# Mutations in a minibinder against an RNA 2',3'-cyclic phosphodiesterase

The binder covered a surface of the RNA 2',3'-cyclic phosphodiesterase from an Anaerolineae bacterium made mostly of strands and loops, where arginines lie among aromatic and other nonpolar side chains. All structures and binding effects described here were computed, not observed in experiments.

Target sequence: MSATSALLRLFIAITLPEAIHAAIVPIQQRLERLDTSHAIRWASDDSLHLTLKFLGETPADRVEAISAAMQAACKQAPFRLNIEGLGWFPTLRSPRVIWLGVTGDVPALHHLRDAVERTVAPLGFPTEARPFSPHLTLGRTRQQASKAALASFAEEAGQLPVAQLGSWQVPELVLMRSDLRPSGAVYTVLARTALS

Starting binder sequence: MSELRRRLEREVSRIFREFMRDVRRFRKGGLPNTQDEEFLVSILVDLAREYRKKLTPEEFEILMEIIGRNWSRYMGNPATVLEVLRQ

Co-folded model of the target and the binder:
Amino acid sequence: MSATSALLRLFIAITLPEAIHAAIVPIQQRLERLDTSHAIRWASDDSLHLTLKFLGETPADRVEAISAAMQAACKQAPFRLNIEGLGWFPTLRSPRVIWLGVTGDVPALHHLRDAVERTVAPLGFPTEARPFSPHLTLGRTRQQASKAALASFAEEAGQLPVAQLGSWQVPELVLMRSDLRPSGAVYTVLARTALS
Amino acid sequence: MSELRRRLEREVSRIFREFMRDVRRFRKGGLPNTQDEEFLVSILVDLAREYRKKLTPEEFEILMEIIGRNWSRYMGNPATVLEVLRQ
Repeated sequence: MSATSALLRLFIAITLPEAIHAAIVPIQQRLERLDTSHAIRWASDDSLHLTLKFLGETPADRVEAISAAMQAACKQAPFRLNIEGLGWFPTLRSPRVIWLGVTGDVPALHHLRDAVERTVAPLGFPTEARPFSPHLTLGRTRQQASKAALASFAEEAGQLPVAQLGSWQVPELVLMRSDLRPSGAVYTVLARTALS
Repeated sequence: MSELRRRLEREVSRIFREFMRDVRRFRKGGLPNTQDEEFLVSILVDLAREYRKKLTPEEFEILMEIIGRNWSRYMGNPATVLEVLRQ
């Protein structure tokens, strides 16, 4: 490995528009307030994006080639996605993951993900044949959380009147860099590619 | 020392296995995405901070070795995450 080539932690994603972020914020805040025992590890708002391909630790000099591959993948029209209300995995009574669902033109989303897989493969990123199931994670239960605390949280959280939070026309893919910190990740957009 | 190593191996392996099981089930057989990875890093940061209070520097490096081995099995190159955990 060349010591002169900086490694960047890269992924290709769809970002959420400001209006969708604004719709999610009150839900997150209310859930966090209900979690009085801190039983849930909550996602940062900045982490809410739909990852199509994780590229991993990648030399910085590969960014231009990756951007070109994204341009090749973006040969489909913009399409609509919706953010659904709350989900509870595996169950509301005993949650491990608290999430927001993604619906709408899911076939178009899958087509775009498959195109990304094909166009980055020649660059050395193996294709992934396993299912792509888009969800936005809001939080994960801490391993040591008490059953009583989770039950109390779930009883109140399950009463929240959460409907569909909005829809948008997906306009582009982004190449994103994440920088891991003890306090969380910092995200930087390195390239944007419009759907055509 | 060997009892400590075995205990740490069991604890860390359990964290990774449970995390990967939950991700696989939640994502219907899919791989962790960047958000899942951030959650795992957050879990490991908490673990490292807890053990830094309890372990000697030499014992802490055993923990880092174990985390690195498990990360390599499931997530890939551990260098960046280990740098974060040592902070």

The 87-residue helical binder met the target through helices 1 and 2, the loop between them, and helix 4. Each design was built on the current lead, initially the starting binder, and compared with it.

## Isoleucine in place of Phe19, lysine in place of Leu31

The binder's Phe19, in helix 1, had rested on target Arg140, and its loop residue Leu31 on target Arg130. Predicted binding was essentially unchanged, and neither mutation was kept. Ile19 made no lasting contact and Lys31 put a positive charge beside Arg130, suggesting that neither original contact was essential.

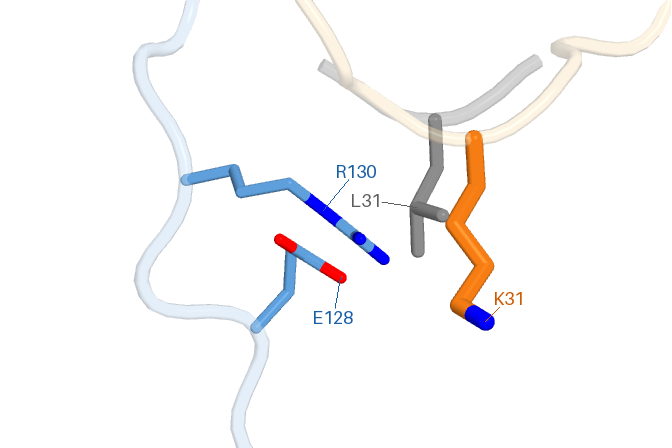
Lysine in place of Leu31 near target Glu128 and Arg130, with the old side chain gray, the new one orange and target residues blue. In every panel, a dashed line is a polar contact in that particular model; only those that persist from model to model count as bonds in the text.

## Tyrosine in place of both Ser42 and Ile43

Both helix 2 residues had touched target Arg41, the serine through a hydrogen bond. The pair was predicted to be neutral and was dropped. Tyr42 hydrogen-bonded to the target backbone at Arg181, Gly184 and Ala185, and Tyr43 lay against target Gln143. Lost hydrogen bonds, including that from binder Gln35 to target Ser47, may have offset these gains.

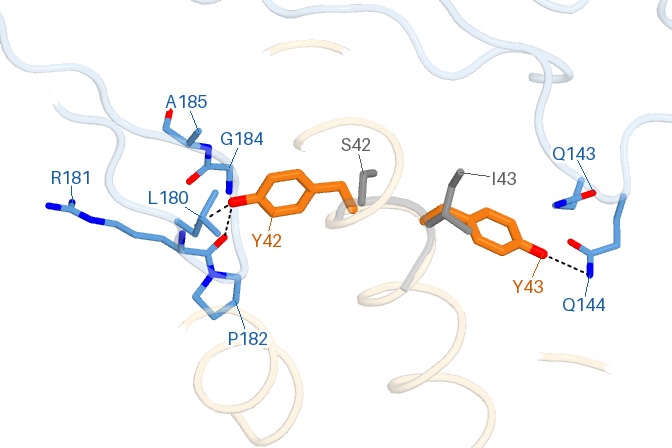
Tyrosines in place of Ser42 and Ile43, with target Gln143, Arg181, Gly184 and Ala185.

## Phenylalanine in place of Leu31, aspartate in place of Thr80

Leu31 had leaned on target Arg130, while Thr80 in helix 4 had hydrogen-bonded to target Glu57 and touched Leu180. The modelled interface improved, and this design became the current lead.

Phe31 spread across target Glu128 and Arg130, and binder Glu38 gained hydrogen bonds to target Ser44 and Ala185. Asp80 sat near the like-charged Glu57, which would normally be unfavorable. The broad aromatic ring may have helped, but the mutations were not tested separately.

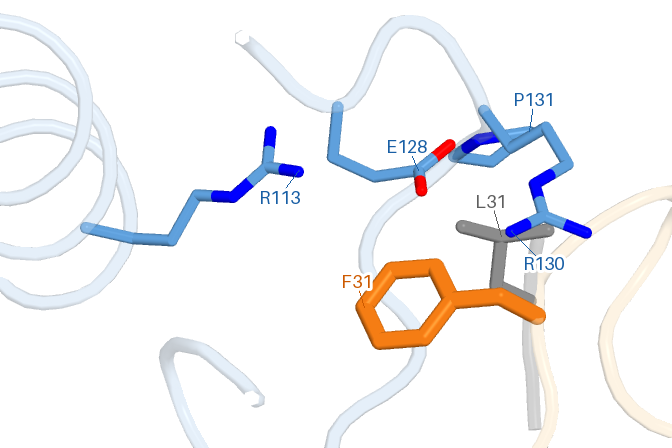
Phenylalanine in place of Leu31, beside target Glu128 and Arg130.

## Glycine in place of Arg25, leucine in place of Phe26, methionine in place of Thr34

In helix 1, Arg25 had touched target Phe89, and Phe26 had nestled against Phe89, Val97, Trp99 and His135. Thr34, in the loop, had contacted target Phe11 and Phe54 and hydrogen-bonded to His49 and Thr51. This design came out behind in the prediction.

Gly25 only grazed Phe89, and Leu26 lost Trp99 and His135. Met34 reached target Arg9 and Ser178 but lacked threonine's hydrogen-bonding hydroxyl. Thinner packing and lost polar contacts could both have contributed.

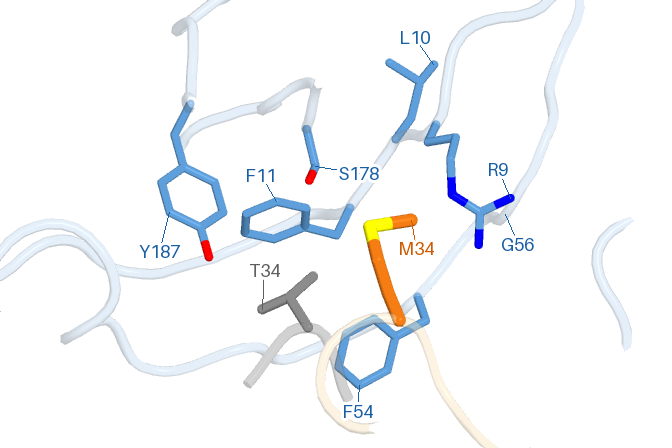
Methionine in place of Thr34, among target Arg9, Phe11, Phe54 and Ser178.

## Leucine in place of Phe26, asparagine in place of Asp36, histidine in place of Trp71

Phe26 had occupied the target's aromatic patch, whereas Asp36 in helix 2 and Trp71 in helix 3 had only brushed target Arg140 and Arg9, respectively. Predicted binding stayed level, and the current lead stood.

Leu26 again kept only Phe89 and Val97, and His71 had no stable partner. However, Asn36 hydrogen-bonded to Arg140 and binder Phe31 moved onto target Trp99, perhaps compensating for the smaller leucine.

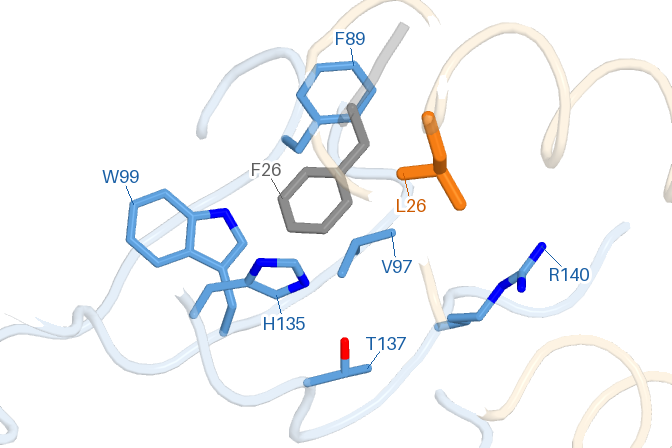
Leucine in place of Phe26, with target Phe89, Val97, Trp99 and His135.

## Methionine in place of Phe31, leucine in place of Met75

Phe31 had covered target Glu128 and Arg130, while Met75 in helix 3 had made no persistent contact. The mutations were predicted to be neutral and were not retained. Met31 scarcely reached Arg130, and Leu75 also stayed clear of the target. Since the ring could be lost here without evident cost, it may not explain the earlier gain by itself.

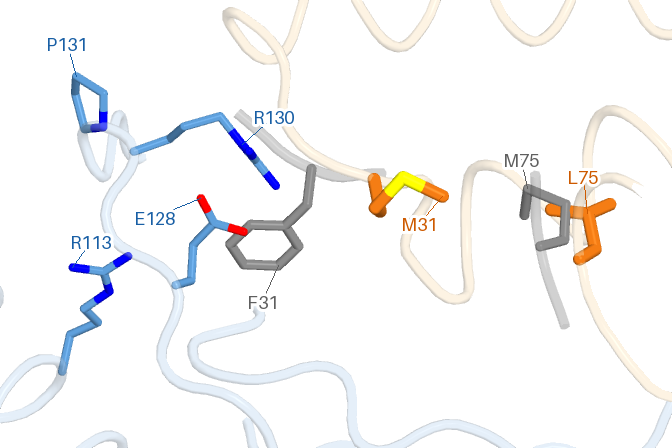
Methionine in place of Phe31 and leucine in place of Met75, with target Glu128 and Arg130.

## Leucine in place of Ile15, lysine in place of Asn77

Ile15 in helix 1 had skimmed target Gln143, and the loop residue Asn77 had hydrogen-bonded to target Glu57. The design came out even in the prediction and was set aside. Leu15 made no regular contact, and Lys77 lay against Glu57 without forming a salt bridge, so the opposite charges apparently added little.

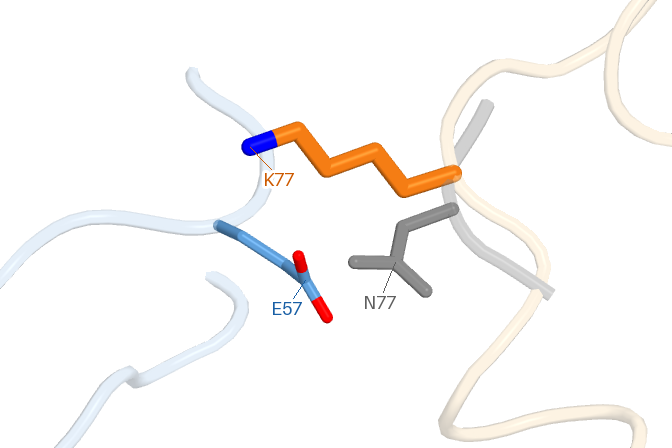
Lysine in place of Asn77, next to target Glu57.

## Glutamate in place of Lys28, tyrosine in place of Phe39

Lys28 in helix 1 had lightly touched target Pro131. Phe39 in helix 2 had been enclosed by target Arg41, Trp42, Ala43, Thr137, Gly139 and Arg140. Predicted binding was sharply reduced.

Glu28 remained peripheral. Tyr39 hydrogen-bonded to the backbone of target Thr141 but kept its packing only against the arginines. The site probably could not fit the added hydroxyl without displacing the ring, although the charge reversal at position 28 may also have mattered.

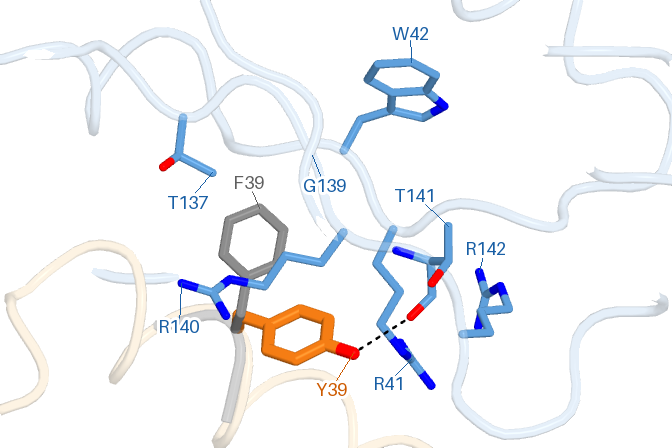
Tyrosine in place of Phe39, with target Arg41, Arg140 and Thr141.

## Glutamine in place of Arg14, alanine in place of Asp46

Arg14 in helix 1 had hydrogen-bonded to target Gln143, and Asp46 in helix 2 had formed salt bridges with target Arg41 and Arg142. The mutations were predicted to be strongly deleterious. The binder could not be placed reliably, so its new contacts were unknown. Removing the carboxylate that paired with those arginines was the likelier cause, though this was not isolated.

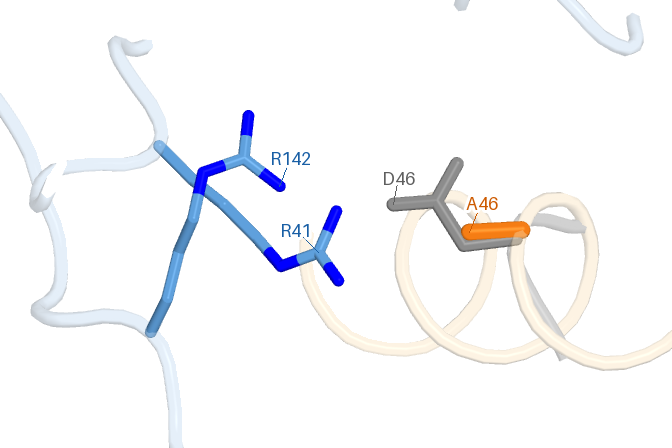
Alanine in place of Asp46, overlaid on the earlier design's pose beside target Arg41 and Arg142.

## Valine in place of both Pro32 and Ile43, glutamate in place of Val81

Ile43 had rested on target Arg41. Pro32 in the loop and Val81 in helix 4 had made glancing contact with target Arg130 and Leu180, respectively. The modelled interface deteriorated severely.

Glu81 formed a salt bridge with target Arg9, but both new valines made only faint contact, and binder Thr34 lost its hydrogen bond to target Thr51. The contacts did not fully explain so large a drop; losing the rigid proline may have unsettled the loop.

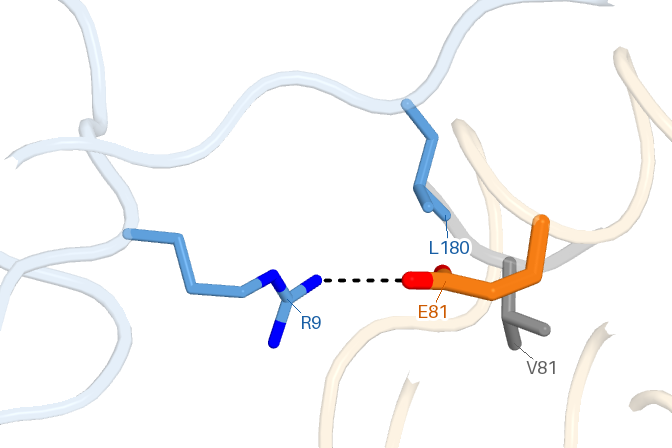
Glutamate in place of Val81, with target Arg9 and Leu180.

## Serine in place of Asp22, alanine in place of Gly29, tryptophan in place of Asp46

Asp22 in helix 1 had paired with target Arg96 and Arg140, and Asp46 with Arg41 and Arg142. Gly29, ending helix 1, had grazed target Arg130 and Pro131. This design fell far behind in the prediction.

Ala29 reached target Phe89, but Ser22 kept only a hydrogen bond to Arg140, and Trp46 found no lasting partner. Stripping negative charge from sites facing arginines probably outweighed the added packing.

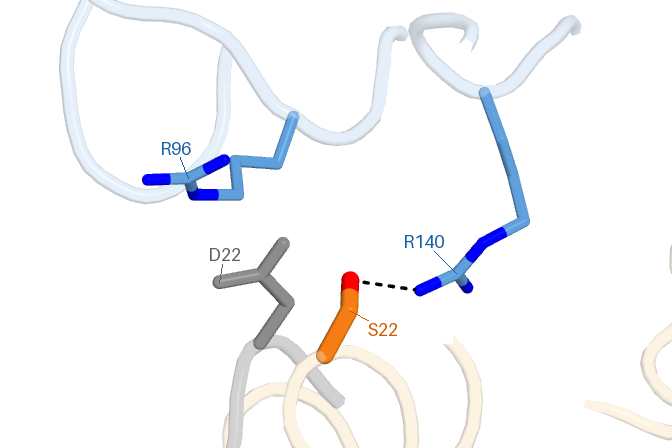
Serine in place of Asp22, near target Arg96 and Arg140.

## Alanine in place of Phe19, aspartate in place of Glu38, glutamate in place of Ser42

Phe19 had touched target Arg140, and Ser42 had hydrogen-bonded to Arg41. Glu38 in helix 2 had hydrogen-bonded to target Ser44, Tyr187 and the Ala185 backbone. Together the mutations were predicted to weaken binding greatly.

The binder shifted on the target. Asp38 kept Tyr187 but traded its other hydrogen bonds for links to Arg9 and Ser178. Glu42 touched Arg41 without a salt bridge, and Ala19 lost contact. The shorter acid at position 38 may have pulled helix 2 out of position.

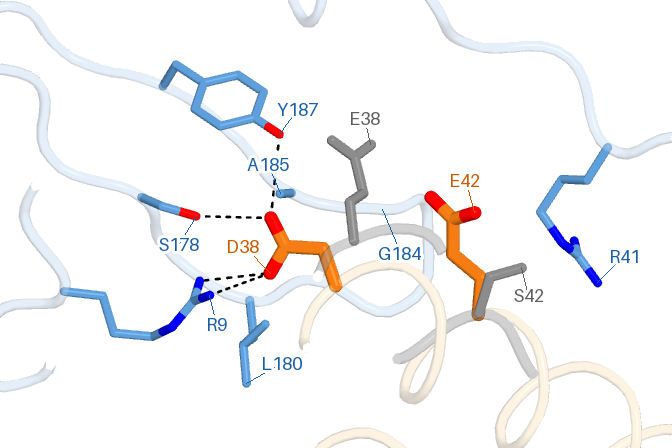
Aspartate in place of Glu38 and glutamate in place of Ser42, with target Arg9, Arg41, Ser178 and Tyr187.

## Isoleucine in place of Gly29, aspartate in place of Pro32, glycine in place of Ser42

Gly29 and Pro32 had both been at the fringe of target Arg130, while Ser42 had hydrogen-bonded to target Arg41. Predicted binding improved, and all three mutations passed into the current lead.

Ile29 settled against target Phe89, and its backbone hydrogen-bonded to Ser133. Asp32 lightly touched target Thr51 and His135, and Gly42 held Arg41 through its backbone. Binder Phe26 exchanged target Trp99 and His135 for Arg96 and Arg140. New nonpolar packing and a rearranged loop plausibly helped, but no single mutation could be credited.

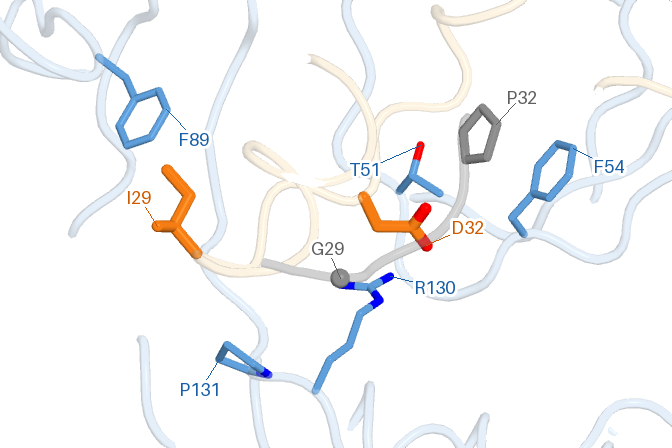
Isoleucine in place of Gly29 and aspartate in place of Pro32, with the old binder overlaid on the new pose near target Thr51, Phe89 and Arg130.

## Methionine in place of Thr34, glutamate in place of Ile43

Thr34 had sat against target Phe11 and Phe54 and hydrogen-bonded to Thr51, while Ile43 now only brushed target Arg41. Predicted binding was about the same, so neither mutation was adopted. Met34 lost the hydrogen bond but reached target Tyr187. Glu43 formed a salt bridge with Arg41 and bonded to the Gln143 backbone, possibly masking a cost at position 34.

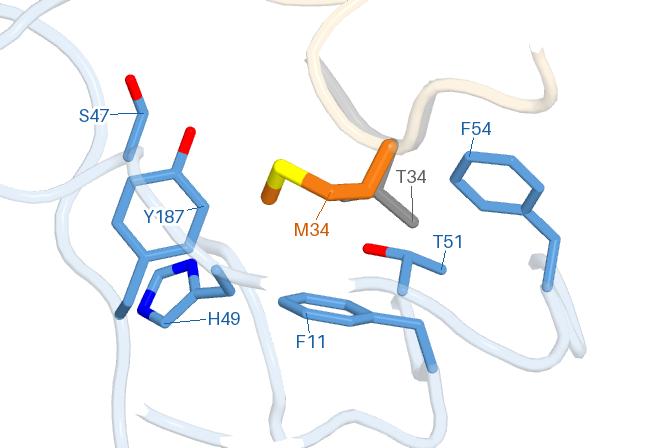
Methionine in place of Thr34, with target Phe11, Thr51, Phe54 and Tyr187.

## Glutamate in place of Arg14, methionine in place of both Thr34 and Phe39

Arg14 no longer had a consistent partner. Thr34 had bonded to target Thr51, and Phe39 had filled the site between target Arg41 and Arg140. The modelled interface deteriorated badly.

Glu14 hardly touched target Gln143, Met34 lost Thr51, and Met39 lost target Thr137 and Gly139. A flexible chain probably filled this site less well than a flat ring, though the other mutations may have shared the cost.

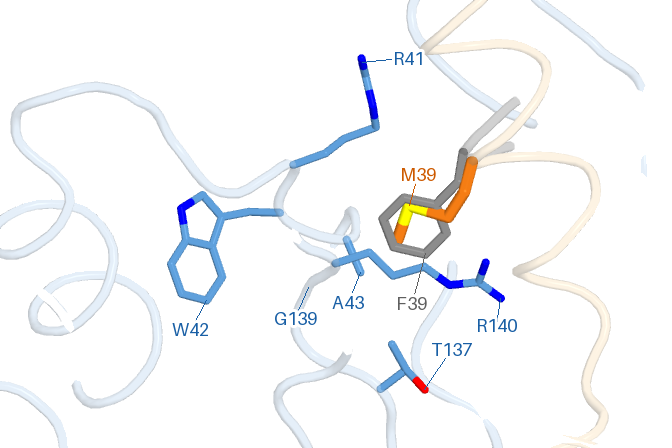
Methionine in place of Phe39, among target Arg41, Ala43, Thr137, Gly139 and Arg140.

## Leucine in place of Phe26, methionine in place of Thr34

Phe26 had contacted target Phe89, Arg96, Val97 and Arg140, and Thr34 had bonded to target Thr51. The pair was predicted to weaken binding and was discarded.

Leu26 lost both arginines, and Met34 left Thr51 for Arg9 and Ser178. Each mutation had appeared in a neutral design, so their costs may have added up here, or been offset earlier by other mutations.

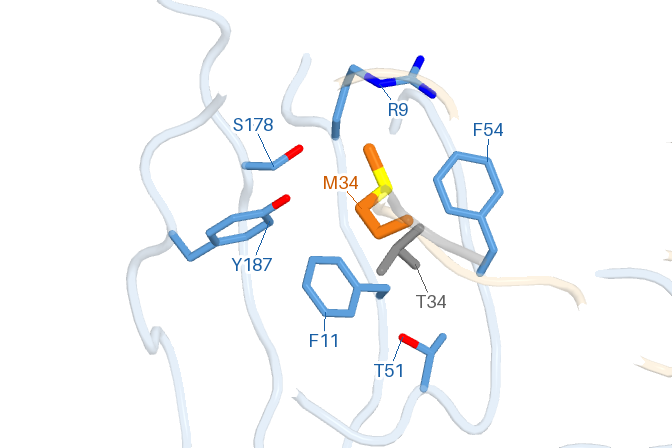
Methionine in place of Thr34, with target Arg9, Phe11, Thr51, Phe54 and Ser178.

## The resulting binder

The best design carried isoleucine in place of Gly29, phenylalanine in place of Leu31, aspartate in place of both Pro32 and Thr80, and glycine in place of Ser42. It came out ahead of the starting binder in the prediction, with a confidently modelled interface. In that model, Phe31 lay against target Val97, Trp99, Ser133 and His135, and Asp80 formed a salt bridge with target Arg9.

Final binder sequence: MSELRRRLEREVSRIFREFMRDVRRFRKIGFDNTQDEEFLVGILVDLAREYRKKLTPEEFEILMEIIGRNWSRYMGNPADVLEVLRQ

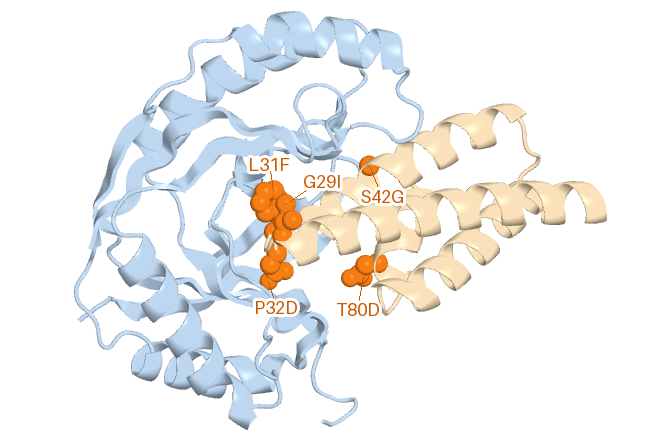
The whole final complex, with the target pale blue, the binder pale orange and side chains that differ from the start as orange spheres.

## What this target wants from a binder

The predictions favored acidic side chains facing the target's arginines, notably binder Asp46 at Arg41 and Arg142, and Asp22 at Arg96. Binder Asp36 at Arg140, and Glu37 and Asp80 at Arg9, completed that pattern. They also favored phenylalanine at binder position 39, between target Arg41 and Arg140, and a full-length glutamate at 38 to reach target Ser44 and Tyr187.

The preferred model covered the target's Phe89, Val97 and Trp99 patch with bulky nonpolar residues at binder positions 26, 29 and 31, and paired the hydroxyl of binder Thr34 with target Thr51. Binder positions 31, 42 and 43 accepted varied side chains in some combinations.

The predictions argued against removing the charge at binder position 46, using tyrosine or methionine at 39, shortening Glu38, or combining leucine at 26 with methionine at 34. Because mutations always came in groups, each of these preferences remained an inference.